# Substitutions in a minibinder against protein-glutamate methylesterase

The target is a protein-glutamate methylesterase from Burkholderiaceae.

Target sequence: MTVRRDIAVVAASRGGFKALCRLVSSLDAAYEGSLLIVLHSGPTGPRLLSECLQRHTSLDVEYGHQGQSIEPGHIYLAPPGHHLVVSPSGDLALDDGPKVNHVRPAADPLFESAAACFHRRVVGVVLTGGGSDGTRGLQAIEAAGGIGIVQHPAQAEAPQMPMNALNFDSPNQVLSLTEIGQLLGPLARQ

Starting binder: GPTEKEFKELVDFFEKQKDPDVKRLYRALFALYKMGKKHGAFGEPKVVELFKEGQEMAKIVKKGPLTPKERKTLLKLIEKIIKYMQ

Every structure and every verdict on binding here comes from computation, not measurement.

1. In binder helix 2, R27 hydrogen-bonds to the backbone of target P153 and lies against P153, P159 and M163, while binder H39 grazes target N172. What does R27Y + H39R do to complex formation? Result: Complex formation is predicted to be favoured, and this design becomes the parent. Y27 gives up the hydrogen bond but keeps the packing and adds target A154; R39 hydrogen-bonds to the backbone of target N172. An aromatic ring plausibly suits the nonpolar proline and methionine patch, though neither substitution can be credited alone.

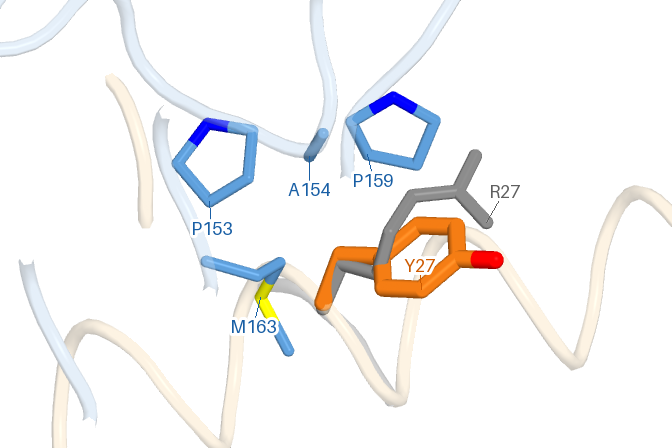
R27Y beside target P153, A154, P159 and M163, with the old side chain gray, the new one orange and target residues blue. Only one of the repeated predictions is pictured each time, with dashes for its possible hydrogen bonds; a bond that most other predictions lack is treated as absent in the text.

2. Binder I82, in helix 4, rests against target H152 and A154. True or false: I82L boosts affinity. Result: False; predicted affinity falls, and the parent stays. L82 still meets H152 but loses A154. The two side chains are equal in size, so the position of the branch may be what matters here.

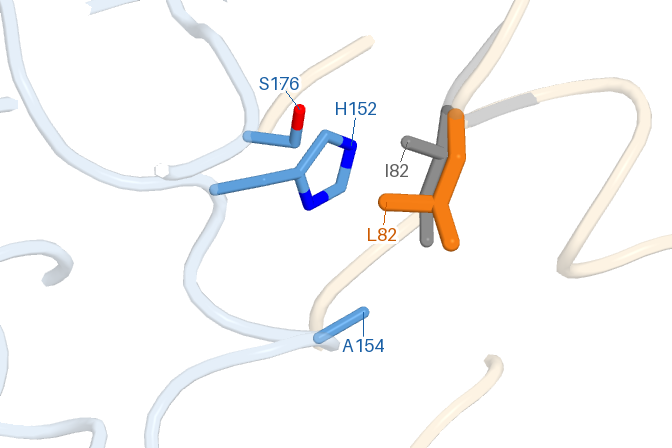
I82L with target H152, A154 and S176.

3. Binder K5, in helix 1, makes no lasting contact with the target. Would you expect K5E to destabilise the complex? Result: Probably yes, though the prediction is uncertain, and K5 is retained. E5 also stays clear of the target, while binder Q86 gains a hydrogen bond to target S176. These contacts do not explain a decline.

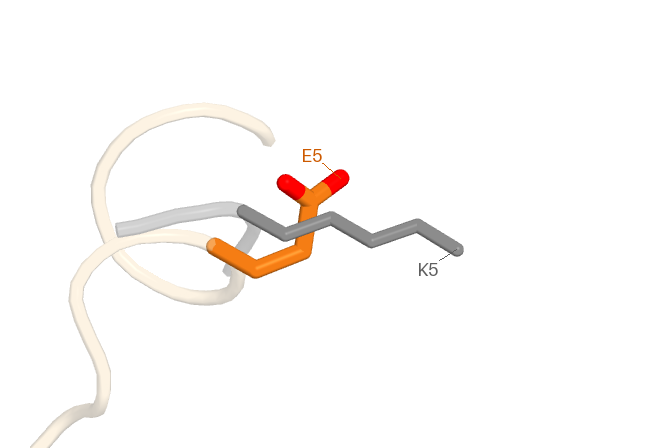
K5E, with no target residue near enough to show.

4. Binder A31, in helix 2, sits against target P153, and binder M85, in the terminal loop, touches target H152 and V174. Which way does binding move with A31Y + M85A? Result: Sharply downward in the prediction, so neither is kept. The binder can no longer be placed reliably on the target. Tyrosine may crowd a close approach and alanine may remove useful packing, but this design cannot separate the two effects.

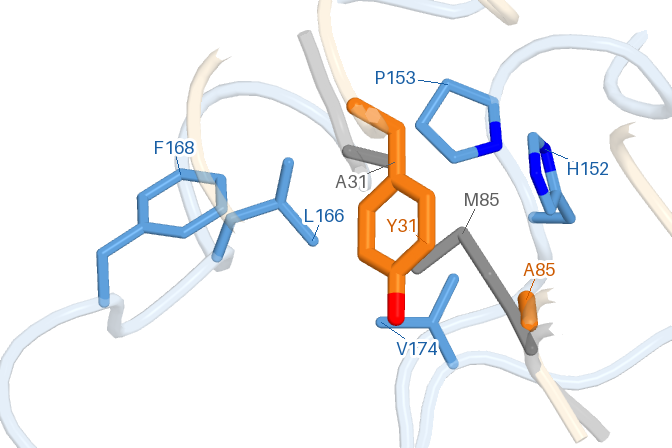
A31Y + M85A with target H152, P153, L166, F168 and V174.

5. The parent still has M85 against target H152 and V174. Does M85H help, hurt or make no difference? Result: It helps predicted binding and is carried forward. H85 trades those contacts for packing and a hydrogen bond with target E179, which binder Q86 no longer touches. Histidine can donate a hydrogen bond to a carboxylate, as methionine cannot, which probably accounts for the gain.

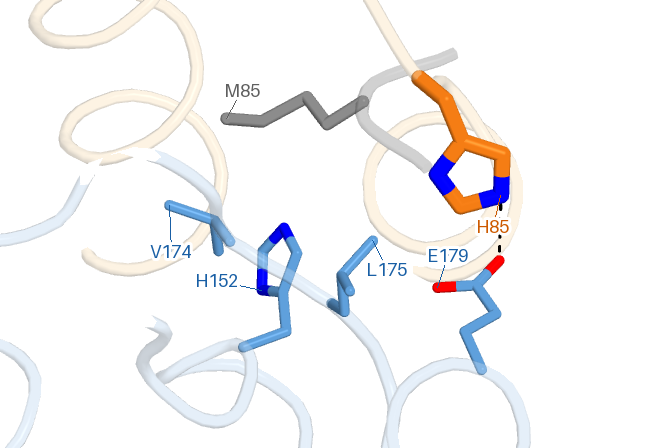
M85H with target H152, V174, L175 and E179.

6. The methyl group of binder A31 meets the ring of target P153. How does A31D affect complex formation? Result: Complex formation is predicted to be strongly disfavoured, and the parent stands. No dependable bound arrangement emerges. A likely reason is that aspartate brings extra bulk and a charge to a tight, largely nonpolar spot, where shedding its water would be costly.

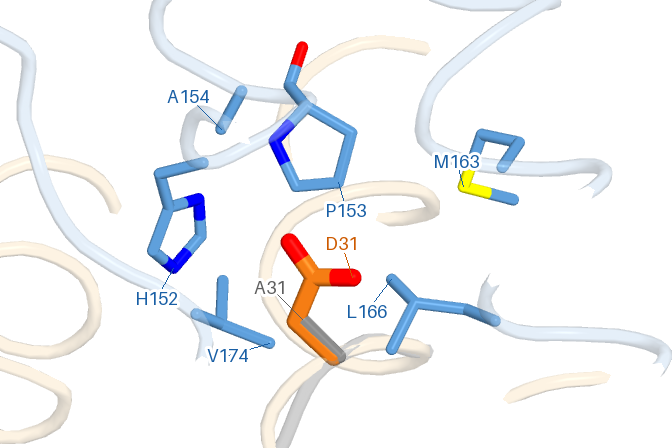
A31D laid onto the parent's pose, with target H152, P153, A154, M163, L166 and V174.

7. In the parent carrying H85, I82 still touches target H152 and A154. True or false: I82L raises affinity in this setting. Result: False; computed affinity stays about level, and I82 remains. Leucine again keeps H152 and loses A154, now without the penalty seen in design 2. Perhaps the nearby link from H85 to target E179 makes that packing less important.

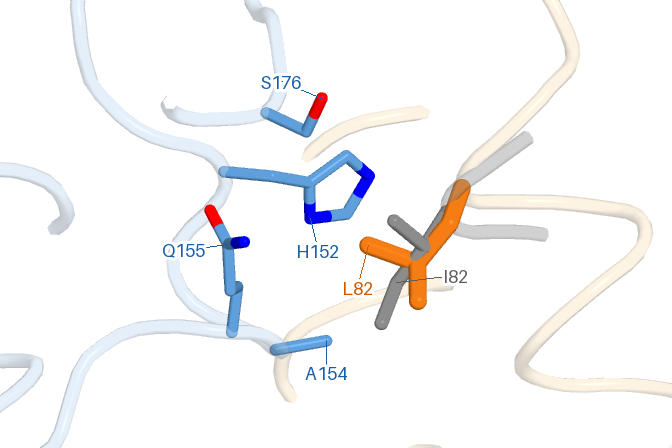
I82L with target H152, A154, Q155 and S176.

8. Binder I60, in helix 3, has no regular partner on the target. Is I60K likely to destabilise the complex? Result: No, modelled stability is about the same, and the substitution is not adopted. K60 does not engage the target either, consistent with a position outside the interface.

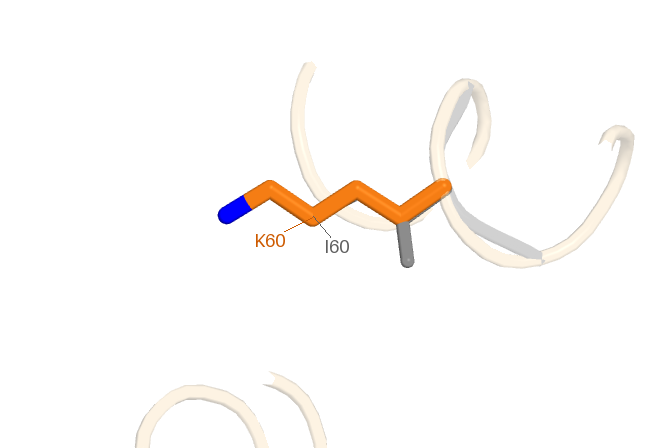
I60K, with no target residue within drawing range.

9. In binder helix 2, R24 hydrogen-bonds to the backbone of target A154, and F30 covers target M163, L166 and N167. In which direction does R24Y + F30I take binding? Result: Predicted binding drops steeply, and the parent is unchanged. There is no trustworthy placement from which to read contacts. Tyrosine may fail to replace arginine's hydrogen bond, and isoleucine may cover less of the target helix than a flat ring does; either or both could be responsible.

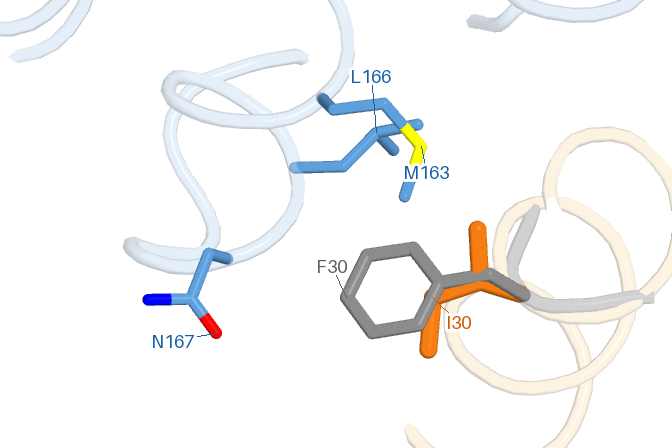
F30I laid onto the parent's pose, with target M163, L166 and N167.

10. Binder A31 has target P153 as its packing partner. Is A31F helpful, harmful or neutral? Result: Very harmful to predicted binding, so alanine stays. F31 meets target H152, F168 and V174 instead of P153. Meanwhile binder Y26 loses target M163, and binder F30 loses target L166 and N167. The large ring seems to find its own contacts by pushing helix 2 out of position.

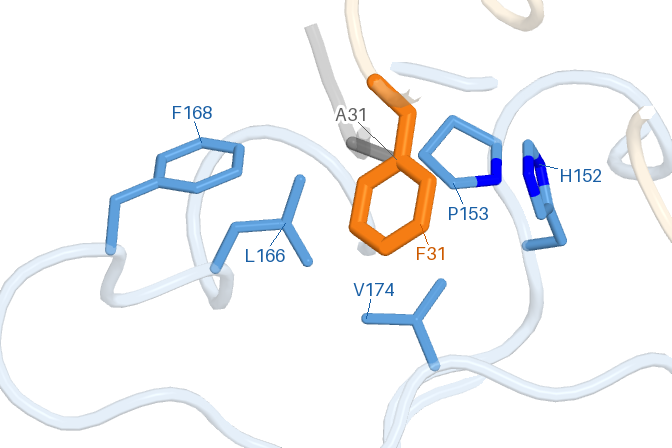
A31F with target H152, P153, L166, F168 and V174.

11. Binder Y27 spreads over target P153, A154, P159 and M163. What do you predict for complex formation with Y27F? Result: It is predicted to be essentially unaffected, and the parent keeps tyrosine. F27 touches the same residues, suggesting that the ring does the work and the hydroxyl adds little.

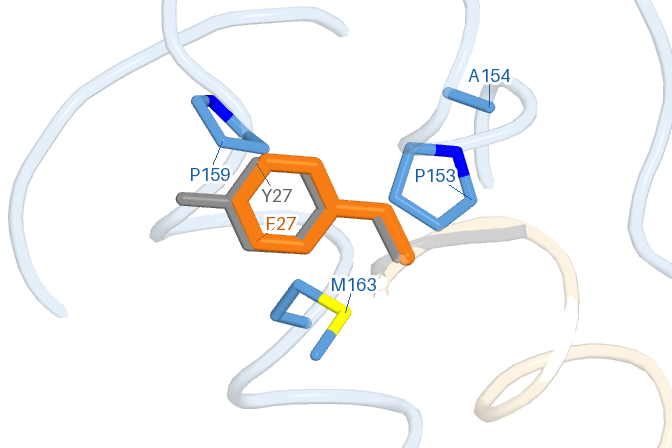
Y27F with target P153, A154, P159 and M163.

12. Binder A28, in helix 2, only brushes target H152 and A154. True or false: A28L increases affinity. Result: False; predicted affinity falls a long way, and the design is dropped. The modelling settles on no convincing complex. There is probably too little room for leucine, so a light contact need not signal a cavity waiting to be filled.

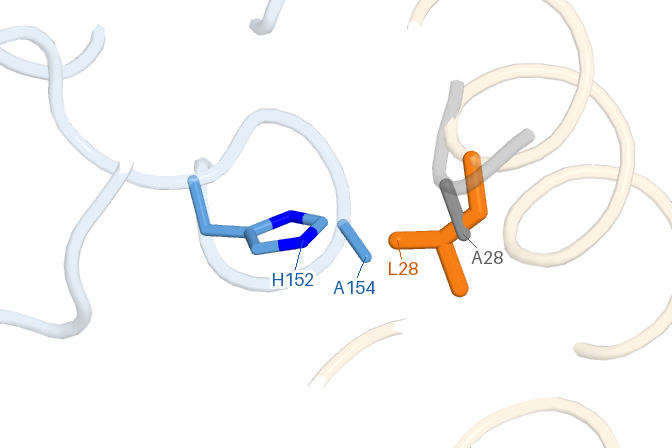
A28L with target H152 and A154.

13. In the parent's helix 2, K34 lies along target L166 and N167 and forms a salt bridge with D169. Would you expect K34Y to destabilise the complex? Result: Yes, the complex is predicted to be less stable, and K34 stays. Y34 touches target L166, D169 and P171, with a hydrogen bond to D169 replacing the salt bridge. Binder F30 also loses target N167, and binder K38 loses a salt bridge to target E142. The neutral ring apparently cannot make up for the lost charge pairing.

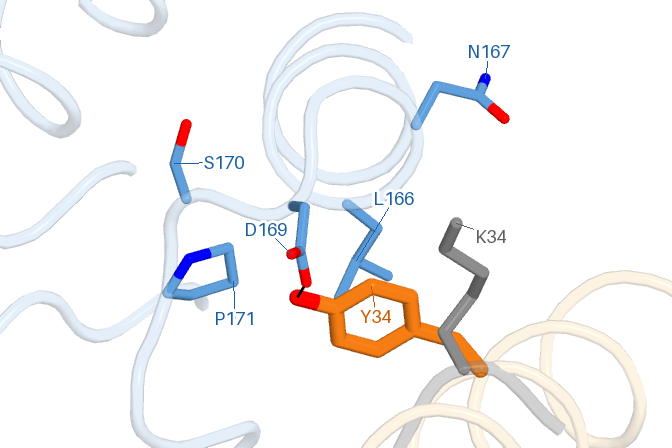
K34Y with target L166, N167, D169, S170 and P171.

14. Q86, at the binder's C-terminus, has no persistent target contact in the parent. Where does binding go with Q86P? Result: Upward, by prediction, and this design becomes the parent. P86 makes no lasting contact itself, but its neighbour H85 gains a hydrogen bond to the backbone of target V174. Proline restricts the preceding residue's backbone, so it may help by holding H85 in a useful orientation.

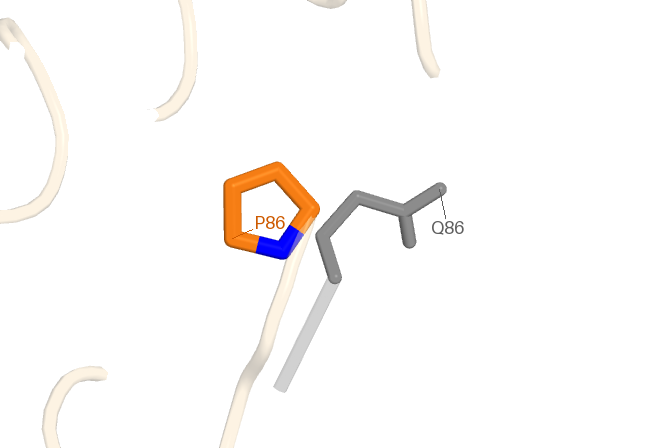
Q86P, with no target residue close enough to appear.

15. Binder A31 continues to rest on target P153. How would you rate A31G: helps, hurts or neutral? Result: It hurts modelled binding badly and is discarded. G31 loses P153 and only skims target L166. Removing the methyl group takes away packing and may also loosen the helix. Since larger residues fare badly too, the site seems to need a close fit rather than simply a small residue.

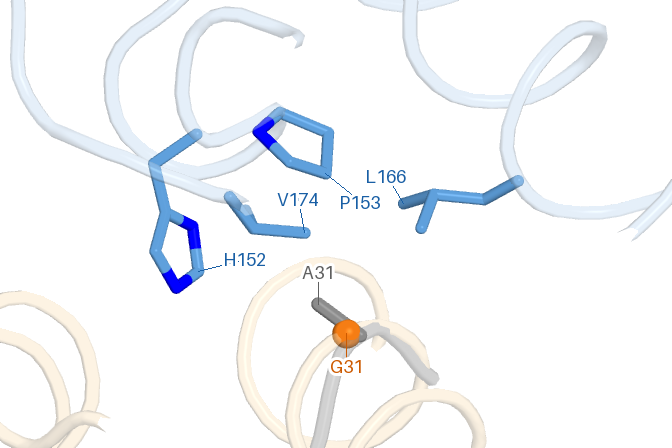
A31G with target H152, P153, L166 and V174.

16. Binder F30 contacts target M163, L166 and N167, while binder I82 contacts target H152 and A154. What happens to complex formation with F30L + I82S? Result: It is predicted to be heavily disfavoured, and the parent is retained. L30 keeps only M163, and S82 only H152. Binder A31 also parts from target P153, and binder K34 loses its salt bridge to target D169. Shrinking both hydrophobic side chains probably unsettles the wider interface, though the share of each is unknown.

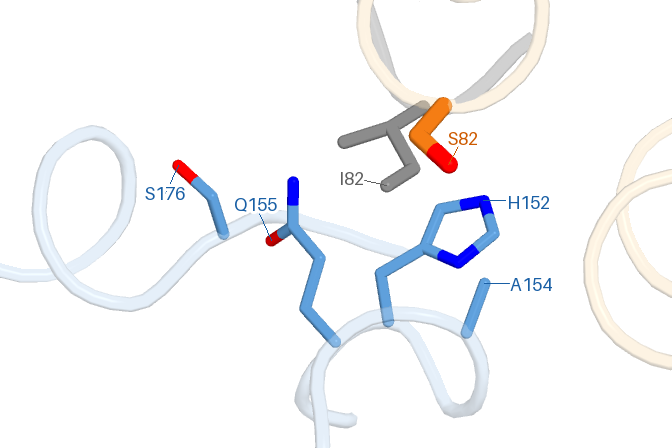
I82S with target H152, A154, Q155 and S176.

17. The parent's A31 is tucked against target P153. True or false: A31W strengthens binding. Result: False; predicted affinity is far lower, and A31 is kept. W31 reaches target H152 and V174, and binder I82 picks up target Q155. However, binder F30, K34 and M35 lose their respective contacts with target N167, L166 and V174. As with phenylalanine, the added bulk appears to displace its neighbours.

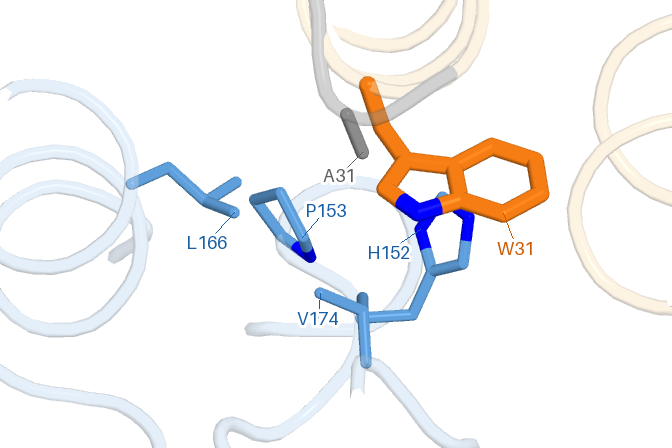
A31W with target H152, P153, L166 and V174.

The best design overall is design 14, which carries R27Y + H39R + M85H + Q86P. It is predicted to bind far better than the starting binder, and its interface is modelled with confidence.

Final binder: GPTEKEFKELVDFFEKQKDPDVKRLYYALFALYKMGKKRGAFGEPKVVELFKEGQEMAKIVKKGPLTPKERKTLLKLIEKIIKYHP

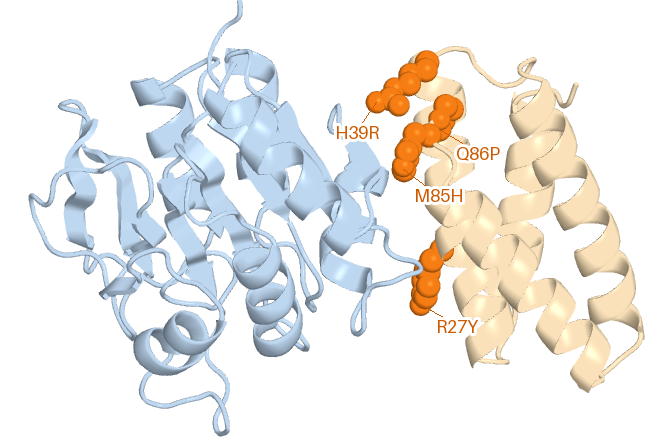
The whole final complex, with the target pale blue, the binder pale orange and side chains that differ from the start as orange spheres.

The predictions favour a binder whose helix 2 lies snugly across the target's nonpolar patch at P153, P159, M163 and L166. That means an aromatic ring at binder position 27, either tyrosine or phenylalanine, and alanine at 28 and 31. Lysine at 34 supplies a positive partner for target D169. Binder R24 and F30 are best retained, although they are changed only in paired substitutions, and the untested Y26 and M35 add packing. R39 arrives together with Y27 and has no steady contact in the final complex, so its own value is unclear.

Near the binder's C-terminus, the predictions favour hydrophobic isoleucine at 82, with leucine tolerated once H85 is present. They also favour histidine at 85, hydrogen-bonding to target E179 and the V174 backbone, followed by proline at 86. They argue against added bulk at 28, a larger residue, a negative charge or glycine at 31, trading the charge at 34 for tyrosine, and shrinking 30 and 82 together.